Biochemist: The target is a four helix bundle protein from Gemmatimonadota, possibly just one domain of it. Its sequence is: MTQTGLPQVTTASDLEDRLVRFGAAICRCINRLPTTRLGLHITSQLLRSATSPAANYAEARAGESQRDFTHKLKLCLKELRETLVWLKLIQELHILRDEQFHKALKEADELVALFVCSVRTLEQRAATTLHKSGIKNQESRMSKHPHRAGSTSLNASP

Our starting design is an 85-residue minibinder: MSEEMKKLEKEYKELEEELKEAQKAIKEAYKKIKKQNKKIRKGEGDYEENAKKLRNLKLIFQILVIYAEFVFKDMKKVKKKMKKL

Predicted structure:
């Protein structure tokens, strides 16, 4: 009954790790669903939708473009929204009601909010870029972002 | 200047603007993280809720940095194509 998903303040709070832990939490909930026709249906849907976000996020990080990255984040959001719907159905039907299930439901909701915020931020920047098309400003400092500590050390922010 | 070179220059210019906008978003996200850290240090509000918000702000920041890195990679690809022409 340990909270294996307990937040780590270090690099373990990586989003990929959080999505893996979420998938595991849902799988543990699935194991407690009844083996009725309904329970088997929900199991099949949740097994896919709750485990796919971690894989999609890993693929987003391995992609080749900002468009592919944004697309994969949207896929993560789509799967998380579906997962949330199935969890709400489980709740509405009173199939699971314990603390562990409620924590999983709350985490699903928080992950949806996180991805909504992230996708909207990226889309707002894209819209702003289109509006400001033709604005020449600073030259790009090519080495600034690939070498910056930001991609690996940002978890240690102030 | 060839039509292909003109197309590549336009693409590079658009990516430059996109990178600047991503950098701006990263700065704003970093400011939110600093503000949230300050709130936690002062003991304001509920610790657990504030710690959760800080974690989420850091994850959003991470996503923005990764996005900016992809924009930068695309700029390098375009520049490389321009050098071959």
């Amino acid at each position: 009954m340990t909270q294996t998903g307990l937040p780590q303040v270090t690099t373990a709070s990586d989003l990929e790790d959080r999505l893996v832990r979420f998938g595991a939490a849902i799988c543990r909930c699935i194991n407690r669903l009844p083996t009725t026709r309904l329970g088997l249906h929900i199991t099949s849907q949740l097994l896919r939708s709750a485990t796919s976000p971690a894989a999609n996020y890993a693929e987003a990080r391995a992609g080749e473009s900002q468009r592919d990255f944004t697309h994969k984040l949207k896929l993560c959001l789509k799967e998380l929204r579906e997962t949330l719907v199935w969890l709400k159905l489980i709740q509405e039907l009173h199939i699971l009601r314990d603390e562990q299930f409620h924590k999983a439901l709350k985490e699903a909701d928080e992950l949806v909010a996180l991805f909504v915020c992230s996708v909207r931020t990226l889309e707002q920047r894209a819209a702003t870029t289109l509006h400001k098309s033709g604005i020449k400003n600073q030259e790009s400092r090519m080495s600034k972002h690939p070498h910056r500590a930001g991609s690996t050390s940002l978890n240690a922010s102030p | 200047m060839s039509e292909e070179m003109k197309k590549l220059e336009k693409e590079y210019k658009e990516l430059e603007e996109e990178l600047k906008e991503a950098q701006k978003a990263i700065k704003e996200a970093y400011k939110k993280i600093k503000k949230q850290n300050k709130k936690i240090r002062k003991g304001e509000g509920d610790y657990e809720e504030n710690a959760k918000k800080l974690r989420n702000l850091k994850l959003i920041f991470q996503i923005l940095v990764i996005y900016a890195e992809f924009v930068f990679k695309d700029m390098k690809k375009v520049k490389k194509k321009m050098k071959k022409l």

What is the site like?

Structural biologist: It spans target helices and neighbouring loops, mixing hydrophobic residues such as Leu15, Phe69 and Leu114 with polar and charged ones. Two binder helices lie against it. All structures here, and all verdicts on whether binding rises, falls or holds, are computed rather than measured.

Biochemist: In the first round, binder Lys13, on helix 1, has no steady target contact. How do you rate p.Lys13Glu?

Structural biologist: Predicted neutral, most likely. The pose shifts and Glu13 only grazes target Lys136. We keep the starting design.

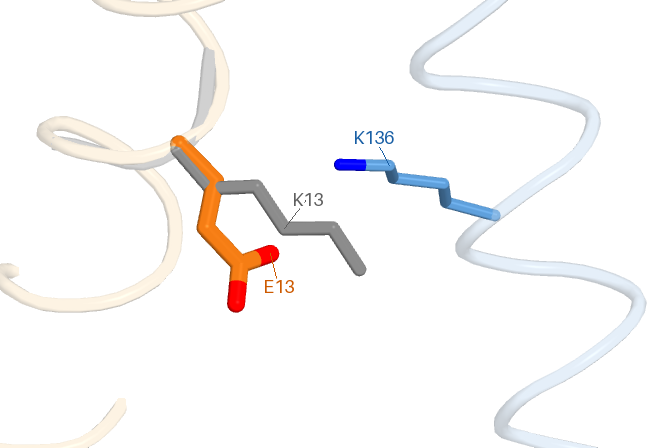
Binder p.Lys13Glu near target Lys136, with the old binder overlaid on the new pose; close-ups show old side chains gray, new ones orange and target residues blue. The close-ups each come from a single predicted structure, whose polar contacts are dashed; the discussion ignores those that don't recur across predictions.

Biochemist: Along that helix, Glu17 rests against target Thr129 and Lys132. Does p.Glu17Ile strengthen binding?

Structural biologist: Yes, stronger binding is predicted. The pose shifts, and Ile17 keeps both neighbours while adding target Ser133. A hydrophobic side chain may better suit the methyl of threonine and the carbon stem of lysine. This becomes the current lead.

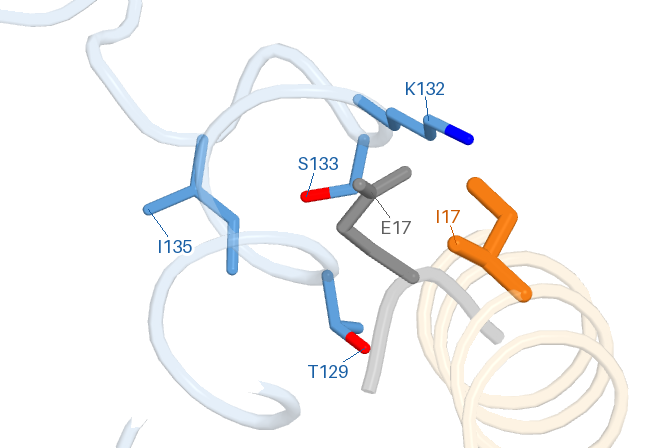
Binder p.Glu17Ile with target Thr129, Lys132, Ser133 and Ile135.

Biochemist: Binder Leu15 brushes target Gln66, and Lys77, on helix 2, brushes target Glu64. Imagine the current lead with p.Leu15Met/p.Lys77Phe. How would affinity compare?

Structural biologist: Predicted affinity is comparable. The pose moves and neither replacement holds a steady contact, suggesting those light touches matter little. Neither is kept.

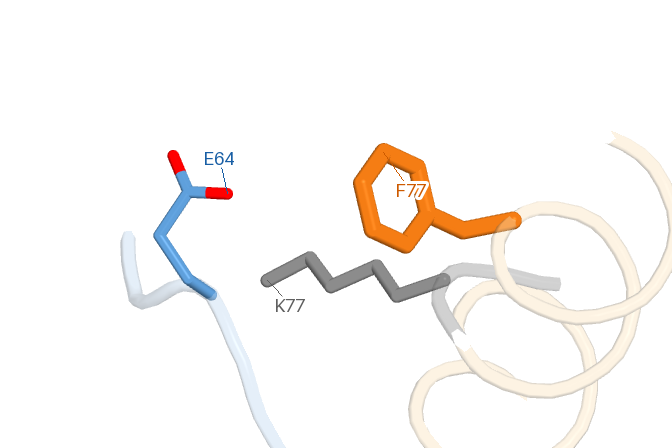
Binder p.Lys77Phe with target Glu64.

Biochemist: Lys58, on helix 2, has no consistent partner. Is binding lower or higher after p.Lys58Met?

Structural biologist: Neither; it is modelled as essentially the same. Met58 just reaches target Thr11, probably burying too little to matter. Lysine stays.

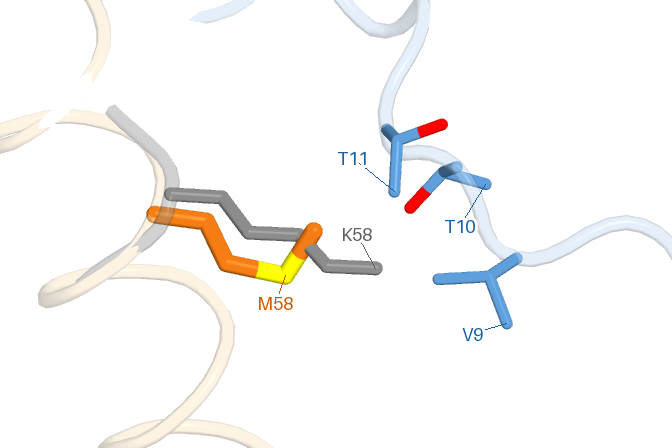
Binder p.Lys58Met with target Val9, Thr10 and Thr11.

Biochemist: On helix 1, Glu18 lies against target Gln66 and hydrogen-bonds to it. Briefly, how does p.Glu18Leu change binding?

Structural biologist: It greatly boosts predicted binding and joins the current lead. Leu18 gives up the hydrogen bond but nestles against target Gln66 and Thr129. Binder Asp74 also gains contact with target Ser65 and a hydrogen bond to the Gln66 backbone, though Ile17 loses Ser133. Stripping water from a carboxylate may have cost more than its hydrogen bond repaid.

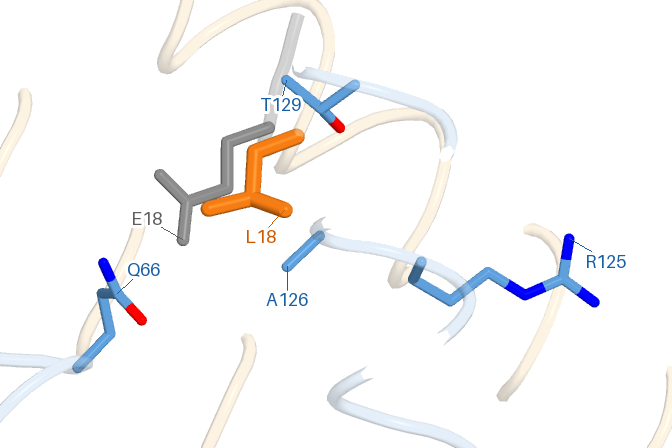
Binder p.Glu18Leu with target Gln66, Arg125, Ala126 and Thr129.

Biochemist: Ile63, on helix 2, sits against target Leu15, Phe69 and Ser118. Does p.Ile63Tyr disrupt association?

Structural biologist: Yes, severely, in the prediction, so isoleucine stays. Tyr63 trades target Leu15 for Leu73 and Leu122, and hydrogen-bonds to the Ser118 backbone. But binder Ala25 loses target Arg125, and binder Ile60 loses target Cys117. The ring may fit poorly and disturb the surrounding packing, despite its new contacts.

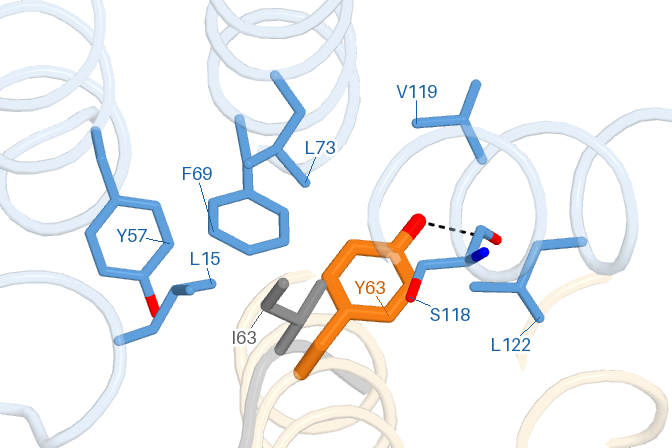
Binder p.Ile63Tyr with target Leu15, Tyr57, Phe69, Leu73, Ser118 and Leu122.

Biochemist: Also on helix 2, Lys52 forms a salt bridge with target Glu110 near the like-charged Lys106, while Leu59 contacts target Asp14, Leu15 and Leu114. How do you rate p.Lys52Arg/p.Leu59Gln?

Structural biologist: Beneficial, most likely, by prediction; both enter the current lead. Arg52 keeps the salt bridge and leans on target Lys106. Gln59 retains Leu15 and hydrogen-bonds to target Arg18, which binder Arg55 now touches too. An amide plausibly suits this partly polar patch, but neither mutation can be credited alone.

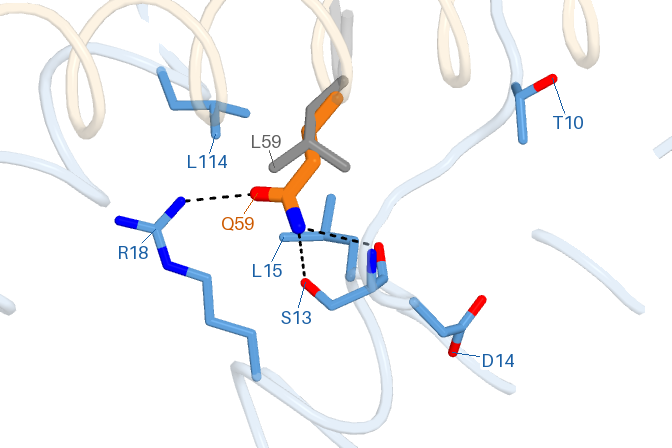
Binder p.Leu59Gln with target Thr10, Ser13, Asp14, Leu15, Arg18 and Leu114.

Biochemist: Asn37, on helix 1, has no steady contact; Ile66, on helix 2, touches target Phe69. Does p.Asn37Asp/p.Ile66Met bind more strongly than the current lead?

Structural biologist: No; computed binding about matches it. Asp37 finds no partner. Met66 adds target Tyr57, but small losses elsewhere may offset that. The pair is dropped.

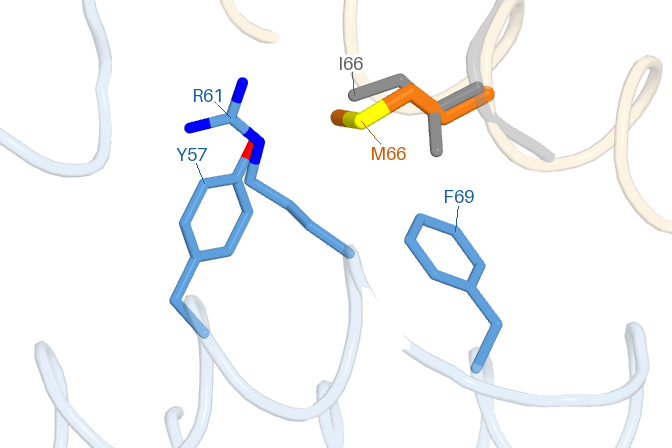
Binder p.Ile66Met with target Tyr57, Arg61 and Phe69.

Biochemist: Lys24, on helix 1, is near the like-charged target Lys132. Gln62, on helix 2, skims target Thr11, Asp14 and Leu15. How would a p.Lys24Ile/p.Gln62Val version compare?

Structural biologist: Expected affinity is roughly unchanged. The pose shifts, Ile24 grazes target Arg125, and Val62 has no steady contact. The repulsion removed was perhaps weak. Neither is adopted.

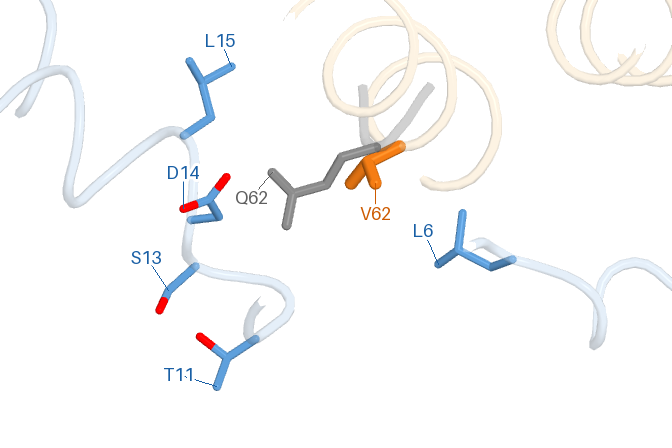
Binder p.Gln62Val with target Leu6, Thr11, Ser13, Asp14 and Leu15.

Biochemist: Back to Ile66, against target Phe69. Is binding lower or higher with p.Ile66Met alone?

Structural biologist: Essentially the same, as modelled. The longer methionine again reaches target Tyr57, while binder Arg52 slips off target Lys106. The extra reach apparently buys little, so isoleucine remains.

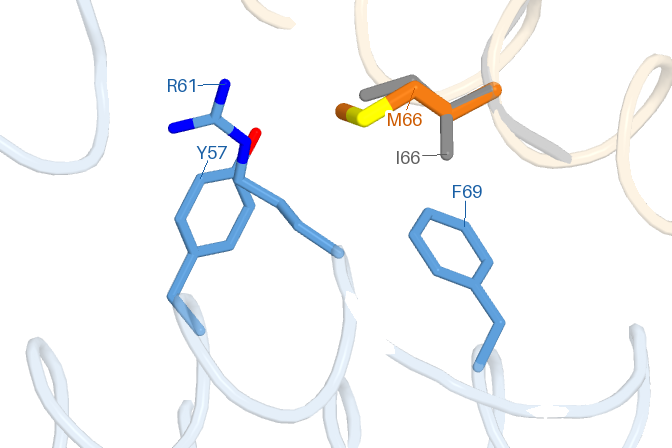
Binder p.Ile66Met with target Tyr57, Arg61 and Phe69.

Biochemist: Binder Ile63 still meets target Leu15, Phe69 and Ser118. What does p.Ile63Leu do to binding?

Structural biologist: It erodes predicted binding and is discarded. The pose shifts, and Leu63 touches target Leu15 and Tyr57, leaving Phe69 and Ser118. Binder Tyr67 also loses its hydrogen bond to target Gln66. Taken with tyrosine, this suggests the spot needs isoleucine's compact, beta-branched shape, since leucine is equally large and similarly hydrophobic.

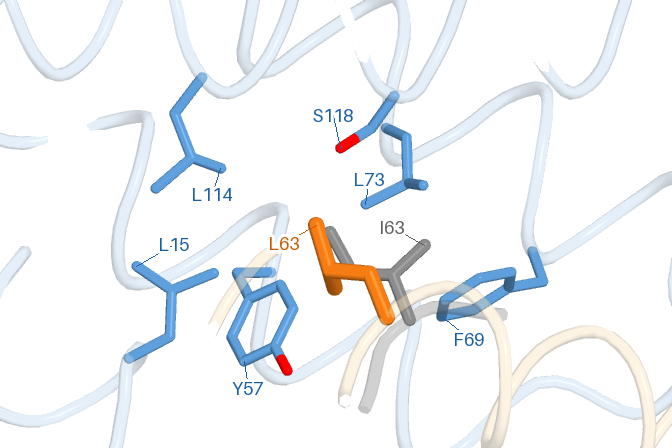
Binder p.Ile63Leu with target Leu15, Tyr57, Phe69, Leu73, Leu114 and Ser118.

Biochemist: Phe70, on helix 2, covers target Gly63 through Gln66, plus Phe69. Does p.Phe70Leu disrupt association?

Structural biologist: No, predicted association is about the same. Leu70 loses the loop's Gly63 and Glu64 but holds Ser65, Gln66 and Phe69, which may be the contacts that matter. Phenylalanine stays.

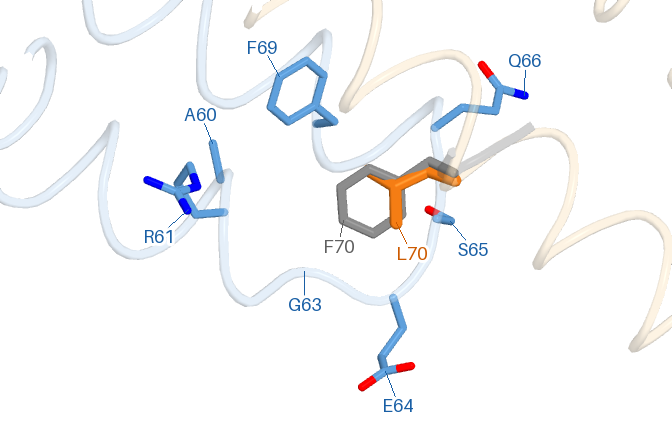
Binder p.Phe70Leu with target Ala60, Arg61, Gly63, Glu64, Ser65, Gln66 and Phe69.

Biochemist: Gln62 lightly touches target Thr11, Asp14 and Leu15. How do you rate p.Gln62Val by itself?

Structural biologist: Most likely neutral for predicted binding. Valine lets those contacts go, implying they contribute little. The current lead stands.

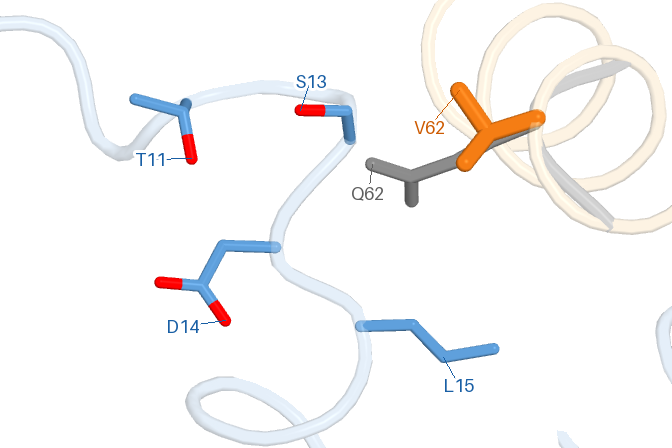
Binder p.Gln62Val with target Thr11, Ser13, Asp14 and Leu15.

Biochemist: With Lys24 near target Lys132 and Ile66 on target Phe69, does p.Lys24Ile/p.Ile66Met strengthen binding?

Structural biologist: No; computed binding stays about level. Ile24 brushes target Arg125 and Met66 adds target Tyr57, but binder Tyr67 loses its hydrogen bond to target Gln66. Gains and losses may cancel, and neither mutation is kept.

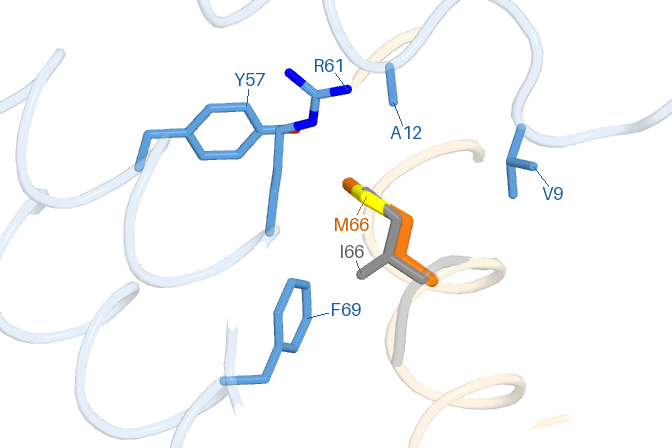
Binder p.Ile66Met with target Val9, Ala12, Tyr57, Arg61 and Phe69.

Biochemist: Imagine swapping that same neighbour of target Phe69 through p.Ile66Gln. How would affinity compare?

Structural biologist: It is predicted to be comparable. Gln66 of the binder keeps Phe69 and hydrogen-bonds to target Tyr57. Accepting isoleucine, methionine and glutamine suggests a partly exposed position. We retain isoleucine.

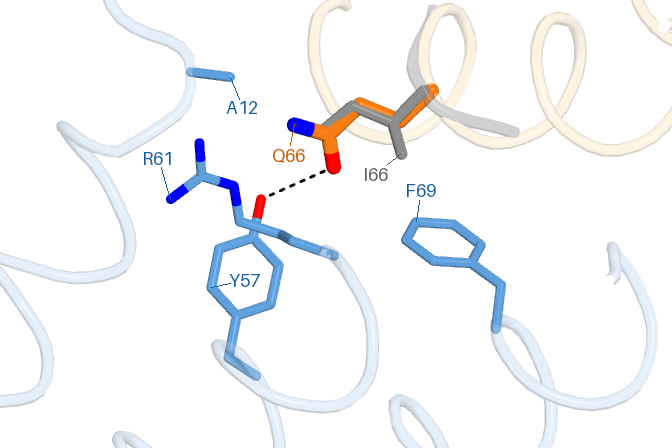
Binder p.Ile66Gln with target Ala12, Tyr57, Arg61 and Phe69.

Biochemist: Asn37 has no steady target partner. Is binding lower or higher after p.Asn37Asp alone?

Structural biologist: Neither, in the prediction. Asp37 has none either, probably lying too far away for its charge to matter. It is not kept.

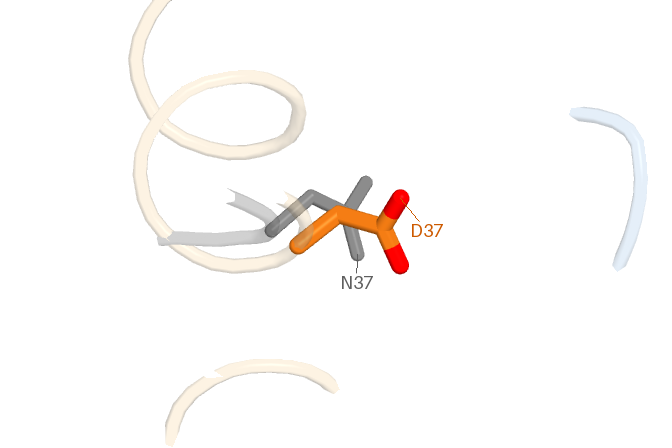
Binder p.Asn37Asp, with no target residue close enough to draw.

Biochemist: Which design comes out best overall?

Structural biologist: The one carrying p.Glu17Ile/p.Glu18Leu/p.Lys52Arg/p.Leu59Gln. It is predicted to bind far better than the start, with a confidently modelled interface. Its sequence is: MSEEMKKLEKEYKELEILLKEAQKAIKEAYKKIKKQNKKIRKGEGDYEENARKLRNLKQIFQILVIYAEFVFKDMKKVKKKMKKL

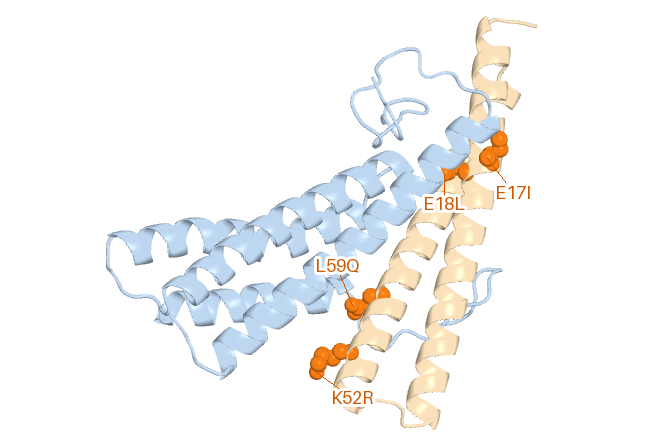
The whole final complex, with the target pale blue, the binder pale orange and side chains differing from the start as orange spheres.

Biochemist: So what does this target want from a binder?

Structural biologist: On helix 1, the predictions favor aliphatic side chains over glutamate: Ile17 against target Thr129 and Lys132, and especially Leu18 against target Gln66 and Thr129. On helix 2, they favor Ile63 against target Leu15, Phe69 and Ser118. As a pair, they favor Arg52 bridging to target Glu110 and Gln59 hydrogen-bonding to target Arg18.

Binder Glu21, Ile60, Tyr67 and Asp74 supply further salt bridges, packing and hydrogen bonds, though their alternatives are untested. Position 70 accepts phenylalanine or leucine, and position 66 accepts polar or hydrophobic residues. The mutations tried at peripheral binder positions 13, 15, 24, 37, 58, 62 and 77 offer no clear predicted gain. Avoid tyrosine or leucine at 63, and avoid assuming that an added contact or hydrogen bond means a better fit.